Side-chain changes in a nanobody against a BON domain-containing protein

The target was a BON domain-containing protein from Streptosporangiales, with the sequence: MDIWDPPHYVAARVQRAIAEDERTNELGIKVDIRGDQLFLRGQVCEEDQRERVAEVAAEAAPGLVVHNEVICVAVGEPGEEELL

The starting nanobody, numbered sequentially along its chain, was: EVQLVESGGGVVQPGGSLRLSCAASGFTLGKAVMYWYRQAAGIERELIAYILPTGTTGYVDSVKGRFTISRDNSENTMYLQMNSLRAEDTGLYYCARLPPGYYSVNPSPSLADHWGQGTLVTVSS

Predicted structure:
């Protein structure tokens, strides 16, 4: 089938799945699809959130390989958001 | 130096059971997407089961209900409990890891960055 789900339909499906999961909603995760690969970007406060976002994306887009580029940023870590 | 070492293969009669182990070193197994694959003679490696860092598991239909993937993070080891074995389960069984940060529930074998040497399971009928 030449009409595999267009990238924006797959991105919307993944975005909706993230928004509907109680542990990942409201996290501001960005979804970018390039070919058969899906990239997740954003920041979260807990590693469990980071892992859950990638799981939700992989289940919503089983034909794609998910690259979890979401960063887990703990409050107060040295060097991370140094605003003077 | 990521290493994966399978063990527990052997010869068993149909209907029998085996438990395979995949001992990992050089990384934390519980933080990786891990797989069991098998390869029968003359056939490409096929996915059997996966376990995600969250602990979520999945299986192909041909083994569902008979095989159970699990892990013991304190031992850095993954397992495959195989029950009700059949002749078509004969093959070389591999554990495999996806690169850090990669997730898939239906990966091609080429996505794995490390494989064990394999452990042979023979179901003789």
């Amino acid at each position: 089938m030449d009409i595999w789900d267009p990238p924006h339909y797959v991105a919307a499906r993944v975005q909706r799945a993230i928004a509907e999961d109680e542990r990942t909603n409201e996290l501001g995760i960005k979804v970018d699809i390039r070919g058969d690969q899906l990239f997740l970007r954003g920041q979260v406060c807990e590693e469990d959130q980071r892992e859950r976002v990638a799981e939700v994306a992989a289940e919503a887009a089983p034909g794609l390989v998910v690259h979890n580029e979401v960063i887990c940023v703990a409050v107060g870590e040295p060097g991370e958001e140094e605003l003077l | 130096e990521v290493q994966l070492v399978e063990s527990g293969g052997g010869v068993v009669q149909p209907g029998g059971s085996l438990r395979l182990s995949c001992a990992a070193s050089g990384f934390t197994l519980g933080k990786a997407v891990m797989y069991w694959y098998r390869q029968a003679a003359g056939i490409e490696r096929e996915l059997i089961a996966y376990i995600l860092p969250t602990g979520t598991t999945g299986y192909v239909d041909s083994v569902k209900g008979r095989f159970t993937i699990s892990r013991d993070n304190s031992e850095n080891t993954m397992y495959l409990q195989m029950n009700s074995l059949r002749a078509e389960d004969t093959g070389l069984y591999y554990c495999a890891r996806l690169p850090p940060g990669y997730y898939s529930v239906n990966p091609s074998p080429s996505l794995a960055d490390h494989w064990g040497q394999g452990t042979l399971v023979t179901v003789s009928s």

Every structure and outcome here reflects a computational prediction of the interface, and none was measured in a laboratory.

The first variant carried Tyr102Leu in the binder's CDR3 loop, where tyrosine had rested against Val65 and His67 on a target strand. This variant was predicted to bind more tightly than the starting design. Leucine touched the same two residues, so the gain may have come from a better fit of its branched, nonpolar side chain. The variant became the baseline, the best design so far and the one on which further changes were made.

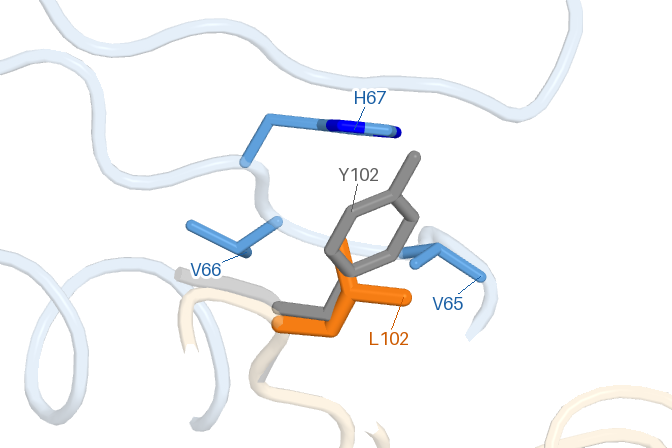
Tyr102Leu is shown with the old side chain in gray, the new one in orange, and target residues Val65, Val66 and His67 in blue. These views use one predicted model apiece and draw its polar contacts as dashes; the discussion ignores those that don't recur across predictions.

Leu102His replaced that leucine, which lay against target Val65 and His67, with a polar ring. The variant was predicted to lose affinity, and leucine stayed. Histidine kept both partners, while contacts around target Glu51 and Glu55 rearranged. A polar ring was probably a poorer cover for the hydrophobic Val65.

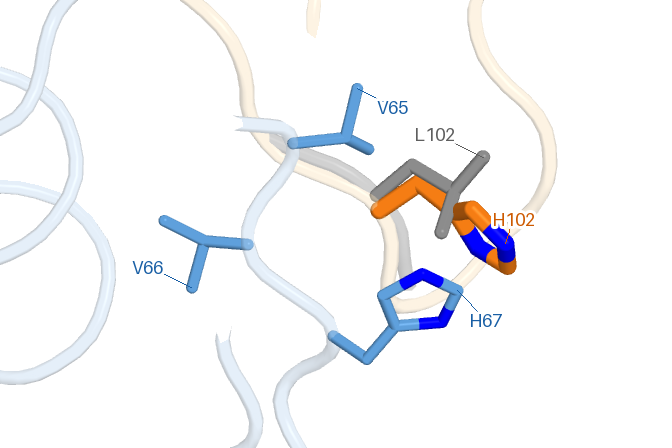
Leu102His is shown beside target Val65, Val66 and His67.

Tyr103Leu altered the next CDR3 residue. The tyrosine had hydrogen-bonded to target Glu51, touched Ala54, Glu55 and Asn68, and paired its backbone with that of Val66. Neither the baseline nor the variant emerged as the better predicted binder, so tyrosine was retained. Leucine kept the backbone bond and met Ala54 and Ala58 on the target helix. The hydrogen bond to Glu51 disappeared, but nonpolar packing and new CDR2 contacts, including a bond from binder Thr56 to target Glu55, may have compensated.

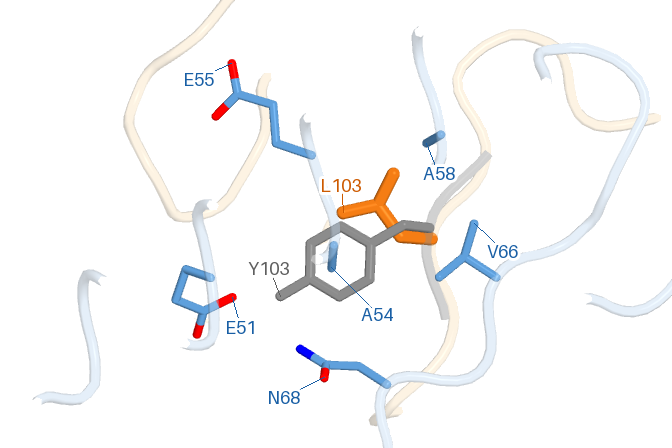
Tyr103Leu is shown with target Glu51, Ala54, Glu55, Ala58, Val66 and Asn68.

Thr54Asn changed a CDR2 threonine that had leaned on target Glu55 and hydrogen-bonded to it through both side chain and backbone. In this variant the modelled interaction was weakened, and the change was dropped. Asparagine kept the backbone bond and the packing but lost the side-chain bond, and binder Leu52 and Leu102 lost touch with target Glu55 and Val65, respectively. The short threonine hydroxyl seemed better placed to meet the carboxylate.

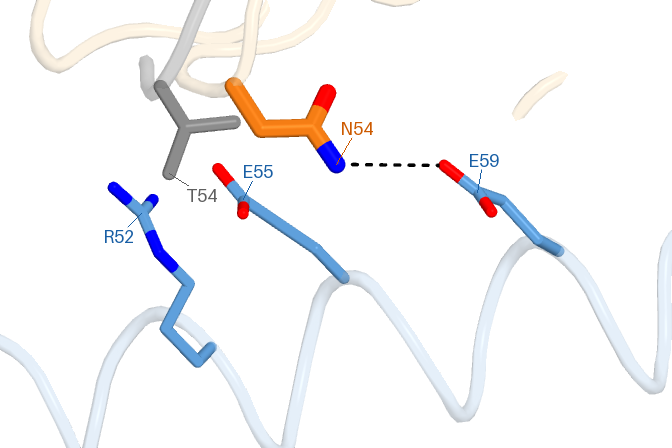
Thr54Asn is shown near target Arg52, Glu55 and Glu59.

Tyr103Glu put an acid in place of the binder tyrosine that reached target Glu51, Ala54, Glu55, Val66 and Asn68. The effect on predicted binding was severely detrimental, and the baseline stood. The nanobody could no longer be placed reliably on the target, leaving no contacts to interpret. Repulsion from Glu51 and Glu55 was a likely cause.

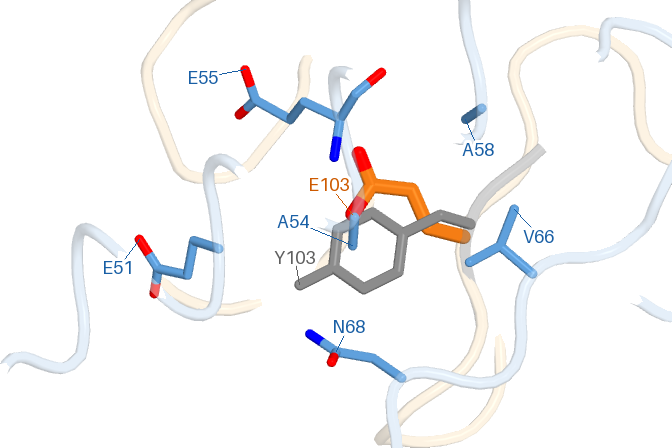
Tyr103Glu is shown with target Glu51, Ala54, Glu55, Ala58, Val66 and Asn68.

Tyr103Met exchanged the same tyrosine, with its bond to target Glu51 and its packing across helix and strand, for a flexible, uncharged residue. This variant was computed to bind about as tightly as the baseline and was not adopted. Methionine lay along target Ala54, Glu55 and Ala58 and preserved the backbone bond to Val66. As with leucine, binder Thr56 gained a hydrogen bond to target Glu55, which perhaps helped offset the lost tyrosine contacts.

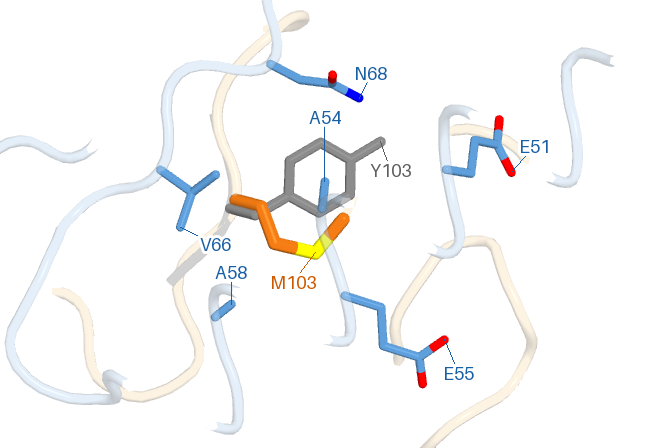
Tyr103Met is shown among target Glu51, Ala54, Glu55, Ala58, Val66 and Asn68.

Leu52Thr placed a smaller, polar residue in CDR2, where leucine had rested on target Glu55. The variant was expected to keep the affinity of the baseline, which remained unchanged. Threonine still touched Glu55 and added a hydrogen bond to it, as did binder Thr56. Such bonds may have brought little net benefit because polar groups must give up contacts with water to form them.

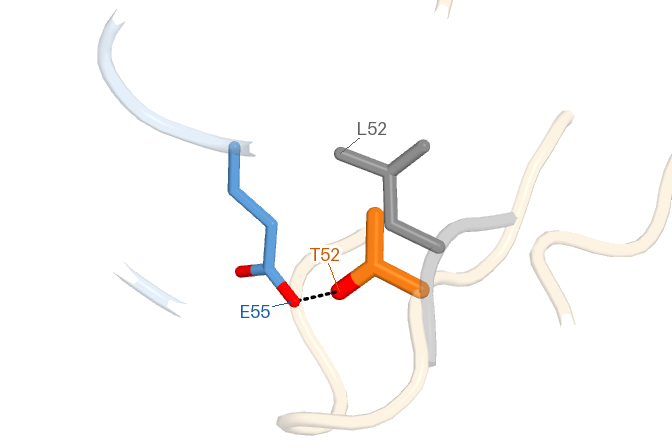
Leu52Thr is shown next to target Glu55.

Ser104Leu enlarged a CDR3 serine that had only grazed target Ala58, Pro62 and Leu64. Of the two designs, the better predicted binder was the baseline, by a wide margin, so serine stayed. No dependable bound arrangement emerged for the variant. Leucine plausibly needed more room than this site offered, since a residue with few contacts can still sit in a tight space.

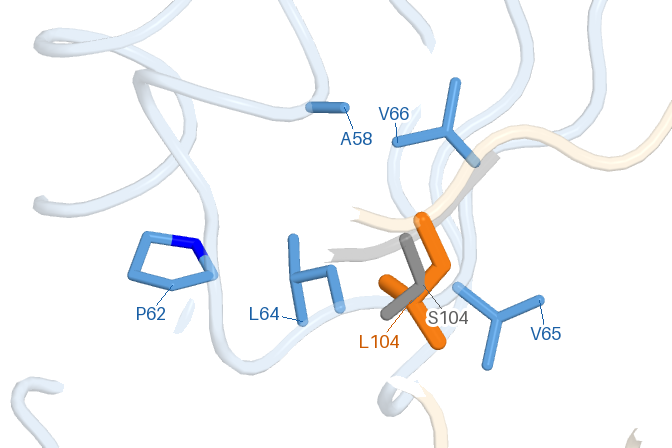
Ser104Leu is shown with target Ala58, Pro62, Leu64, Val65 and Val66.

Thr57Ile changed a CDR2 residue that had made no consistent contact with the target. In this variant the predicted interaction was strengthened, and it became the baseline, now carrying Leu102 and Ile57. Isoleucine made no lasting target contact either, so the contacts did not explain the gain. An effect on the loop's own shape was one possibility.

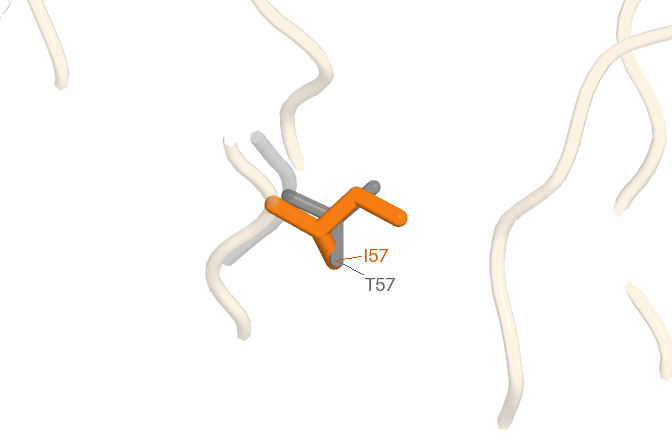
Thr57Ile is shown with no target residue near enough to be drawn.

Leu102Thr shortened the CDR3 side chain that covered target Val65 and His67. Its effect on computed binding was unfavorable, and leucine was kept. Threonine only brushed Val65, Val66 and His67, and the neighboring binder Tyr103 lost its hydrogen bond to target Glu51. The position appeared to need more nonpolar reach than threonine could supply.

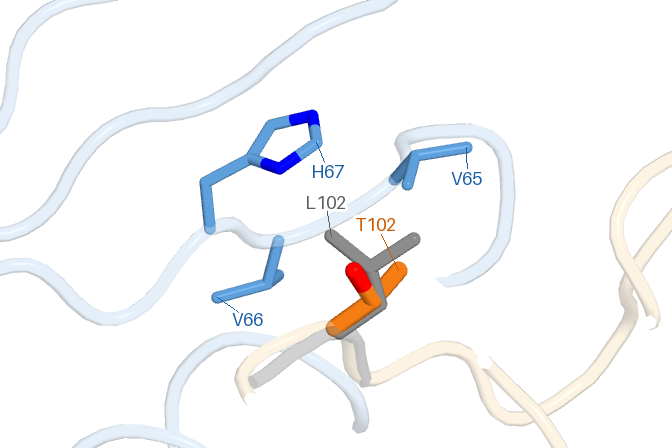
Leu102Thr is shown beside target Val65, Val66 and His67.

Val105Arg introduced a long, positive side chain in CDR3, where valine had nestled against target Ala58, Glu59 and Pro62. This variant was predicted to bind far less tightly than the baseline and was set aside. Arginine retained only the contact with Glu59, while binder Thr54 lost its backbone bond to target Glu55 and Tyr103 stopped touching that residue. Even beside an acidic helix, a positive charge apparently could not replace a compact hydrophobic fit against alanine and proline.

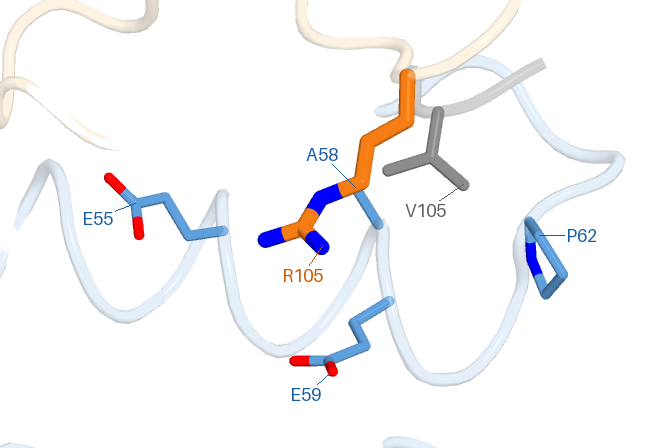
Val105Arg is shown with target Glu55, Ala58, Glu59 and Pro62.

Leu102Asn swapped the binder leucine lying over target Val65 and His67 for an amide of similar size. A large loss of affinity was predicted, and the baseline held. Asparagine touched Val65 and hydrogen-bonded to His67, but the bond from binder Tyr103 to target Glu51 was again lost. Together with tyrosine, histidine and threonine, this result suggested that aliphatic packing mattered more here than the ability to form a hydrogen bond.

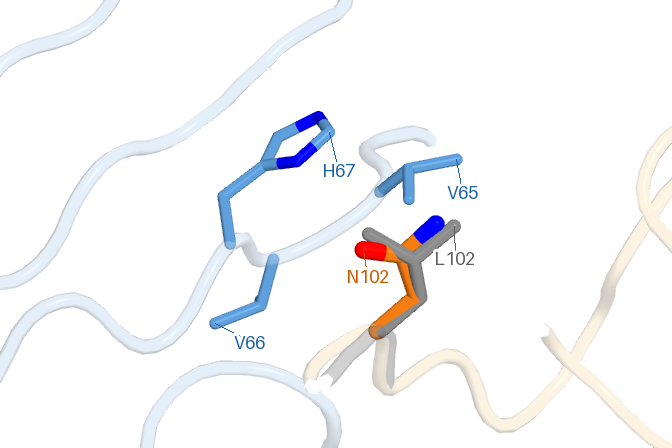
Leu102Asn is shown against target Val65, Val66 and His67.

Leu52Asp brought a carboxylate to the CDR2 position where leucine contacted target Glu55. Between variant and baseline, the predictions strongly preferred the baseline, which was kept. The variant yielded no trustworthy model of the complex. Because the similarly small threonine had been tolerated, the likely problem was negative charge close to target Glu55.

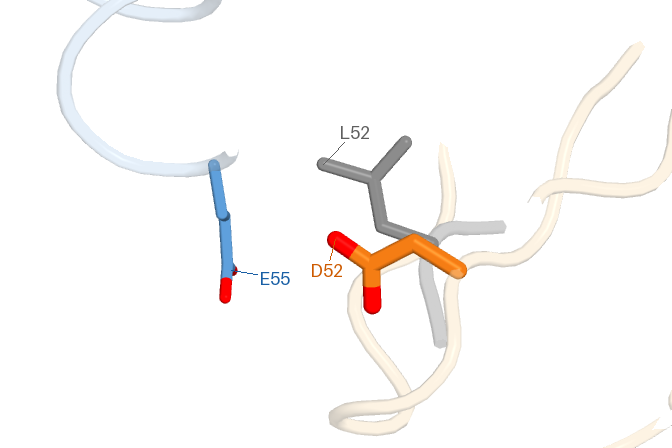
Leu52Asp is shown next to target Glu55.

Tyr103Phe removed the hydroxyl from the binder tyrosine that bonded to target Glu51 and lay against Ala54, Glu55 and Asn68. The computed interaction was weakened, so tyrosine remained. Phenylalanine kept that packing and the backbone bond to target Val66, and also rested against Val66, but it made no hydrogen bond to Glu51. With no contacts gained elsewhere in the binder, the missing bond probably accounted for the decline.

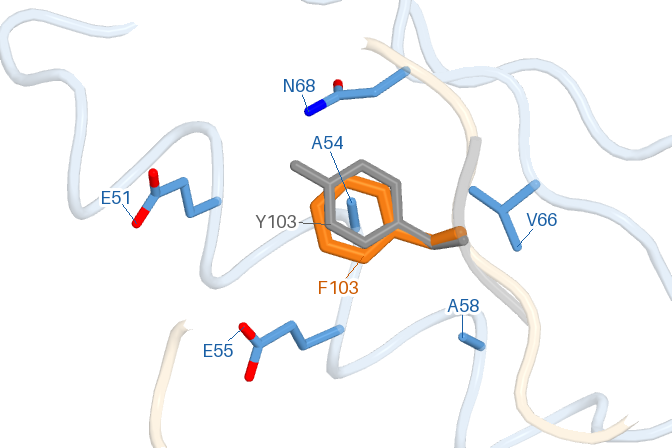
Tyr103Phe is shown with target Glu51, Ala54, Glu55, Ala58, Val66 and Asn68.

Tyr103Met was then made on the baseline containing Ile57, again replacing the tyrosine that spanned from target Glu51 to Asn68. The effect on predicted binding was detrimental this time, and the change was not kept. Methionine touched target Ala54, Glu55, Ala58 and Val66 and held the backbone pairing. Binder Thr54 lost its backbone bond to target Glu55, as in the earlier methionine variant, but Thr56 gained only packing there and no new hydrogen bond. Less compensation may explain why a change that was neutral in one background was costly in another.

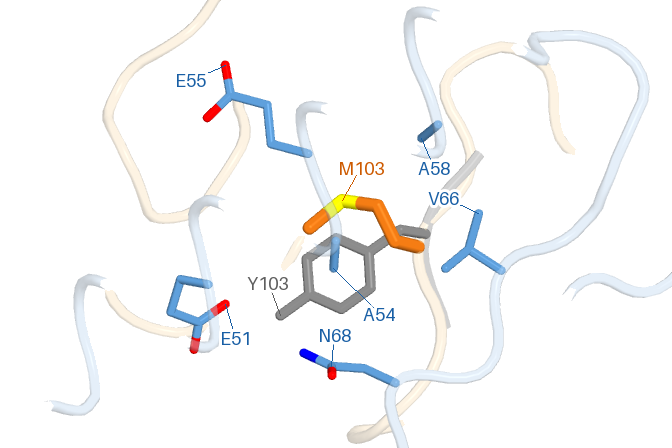
Tyr103Met is shown near target Glu51, Ala54, Glu55, Ala58, Val66 and Asn68.

Leu52Phe installed an aromatic ring in CDR2, where leucine had touched only target Glu55. This variant was predicted to bind far more tightly than the baseline, and took its place. Phenylalanine reached both Glu55 and Ala58, and binder Tyr50 gained a hydrogen bond to target Glu59. The broad ring probably covered more of the helix and may have helped position the nearby tyrosine.

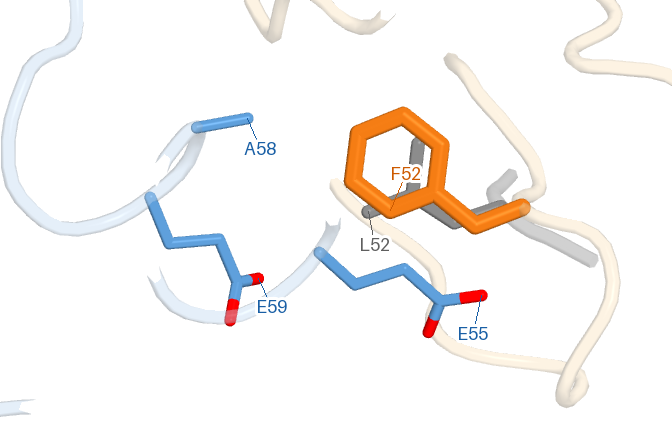
Leu52Phe is shown with target Glu55, Ala58 and Glu59.

The best design overall combined Leu52Phe, Thr57Ile and Tyr102Leu. It was predicted to bind far better than the start, with a confidently modelled interface, and its sequence was: EVQLVESGGGVVQPGGSLRLSCAASGFTLGKAVMYWYRQAAGIERELIAYIFPTGTIGYVDSVKGRFTISRDNSENTMYLQMNSLRAEDTGLYYCARLPPGLYSVNPSPSLADHWGQGTLVTVSS

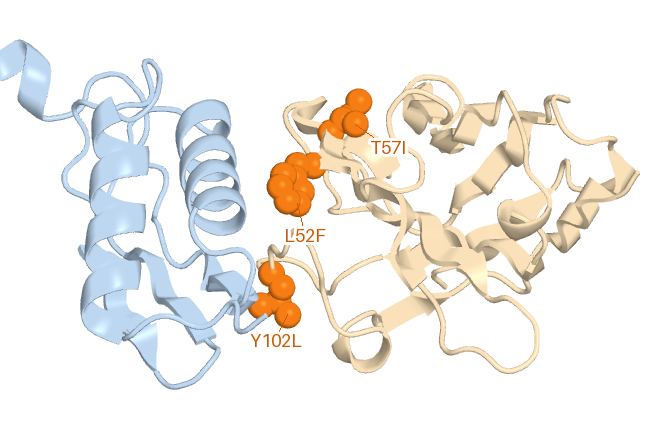
The whole final complex is shown with the target in pale blue, the binder in pale orange, and the side chains that differ from the start as orange spheres.

Taken together, the predictions favored a binder that engaged the target's strand with CDR3 and its acidic helix with both CDR2 and CDR3. Along the strand, binder Gly101 and Tyr103 made backbone hydrogen bonds to target Asn68 and Val66, while binder Leu102 and Leu111 covered target Val65. Position 102 did best with a medium-sized aliphatic side chain. Tyrosine was the most dependable choice at 103, where it both packed and bonded to target Glu51, and the predictions preferred a small serine at 104 and a compact, hydrophobic valine at 105.

In CDR2, they favored an aromatic ring at 52 over target Glu55 and Ala58, surrounded by hydroxyl groups: binder Thr54 and Thr56 bonding to target Glu55, and Tyr50 to target Glu59. Isoleucine at 57 helped without a steady contact. The predictions argued against acids at binder positions 52 and 103, asparagine at 54, polar residues at 102, a bulky leucine at 104 and arginine at 105.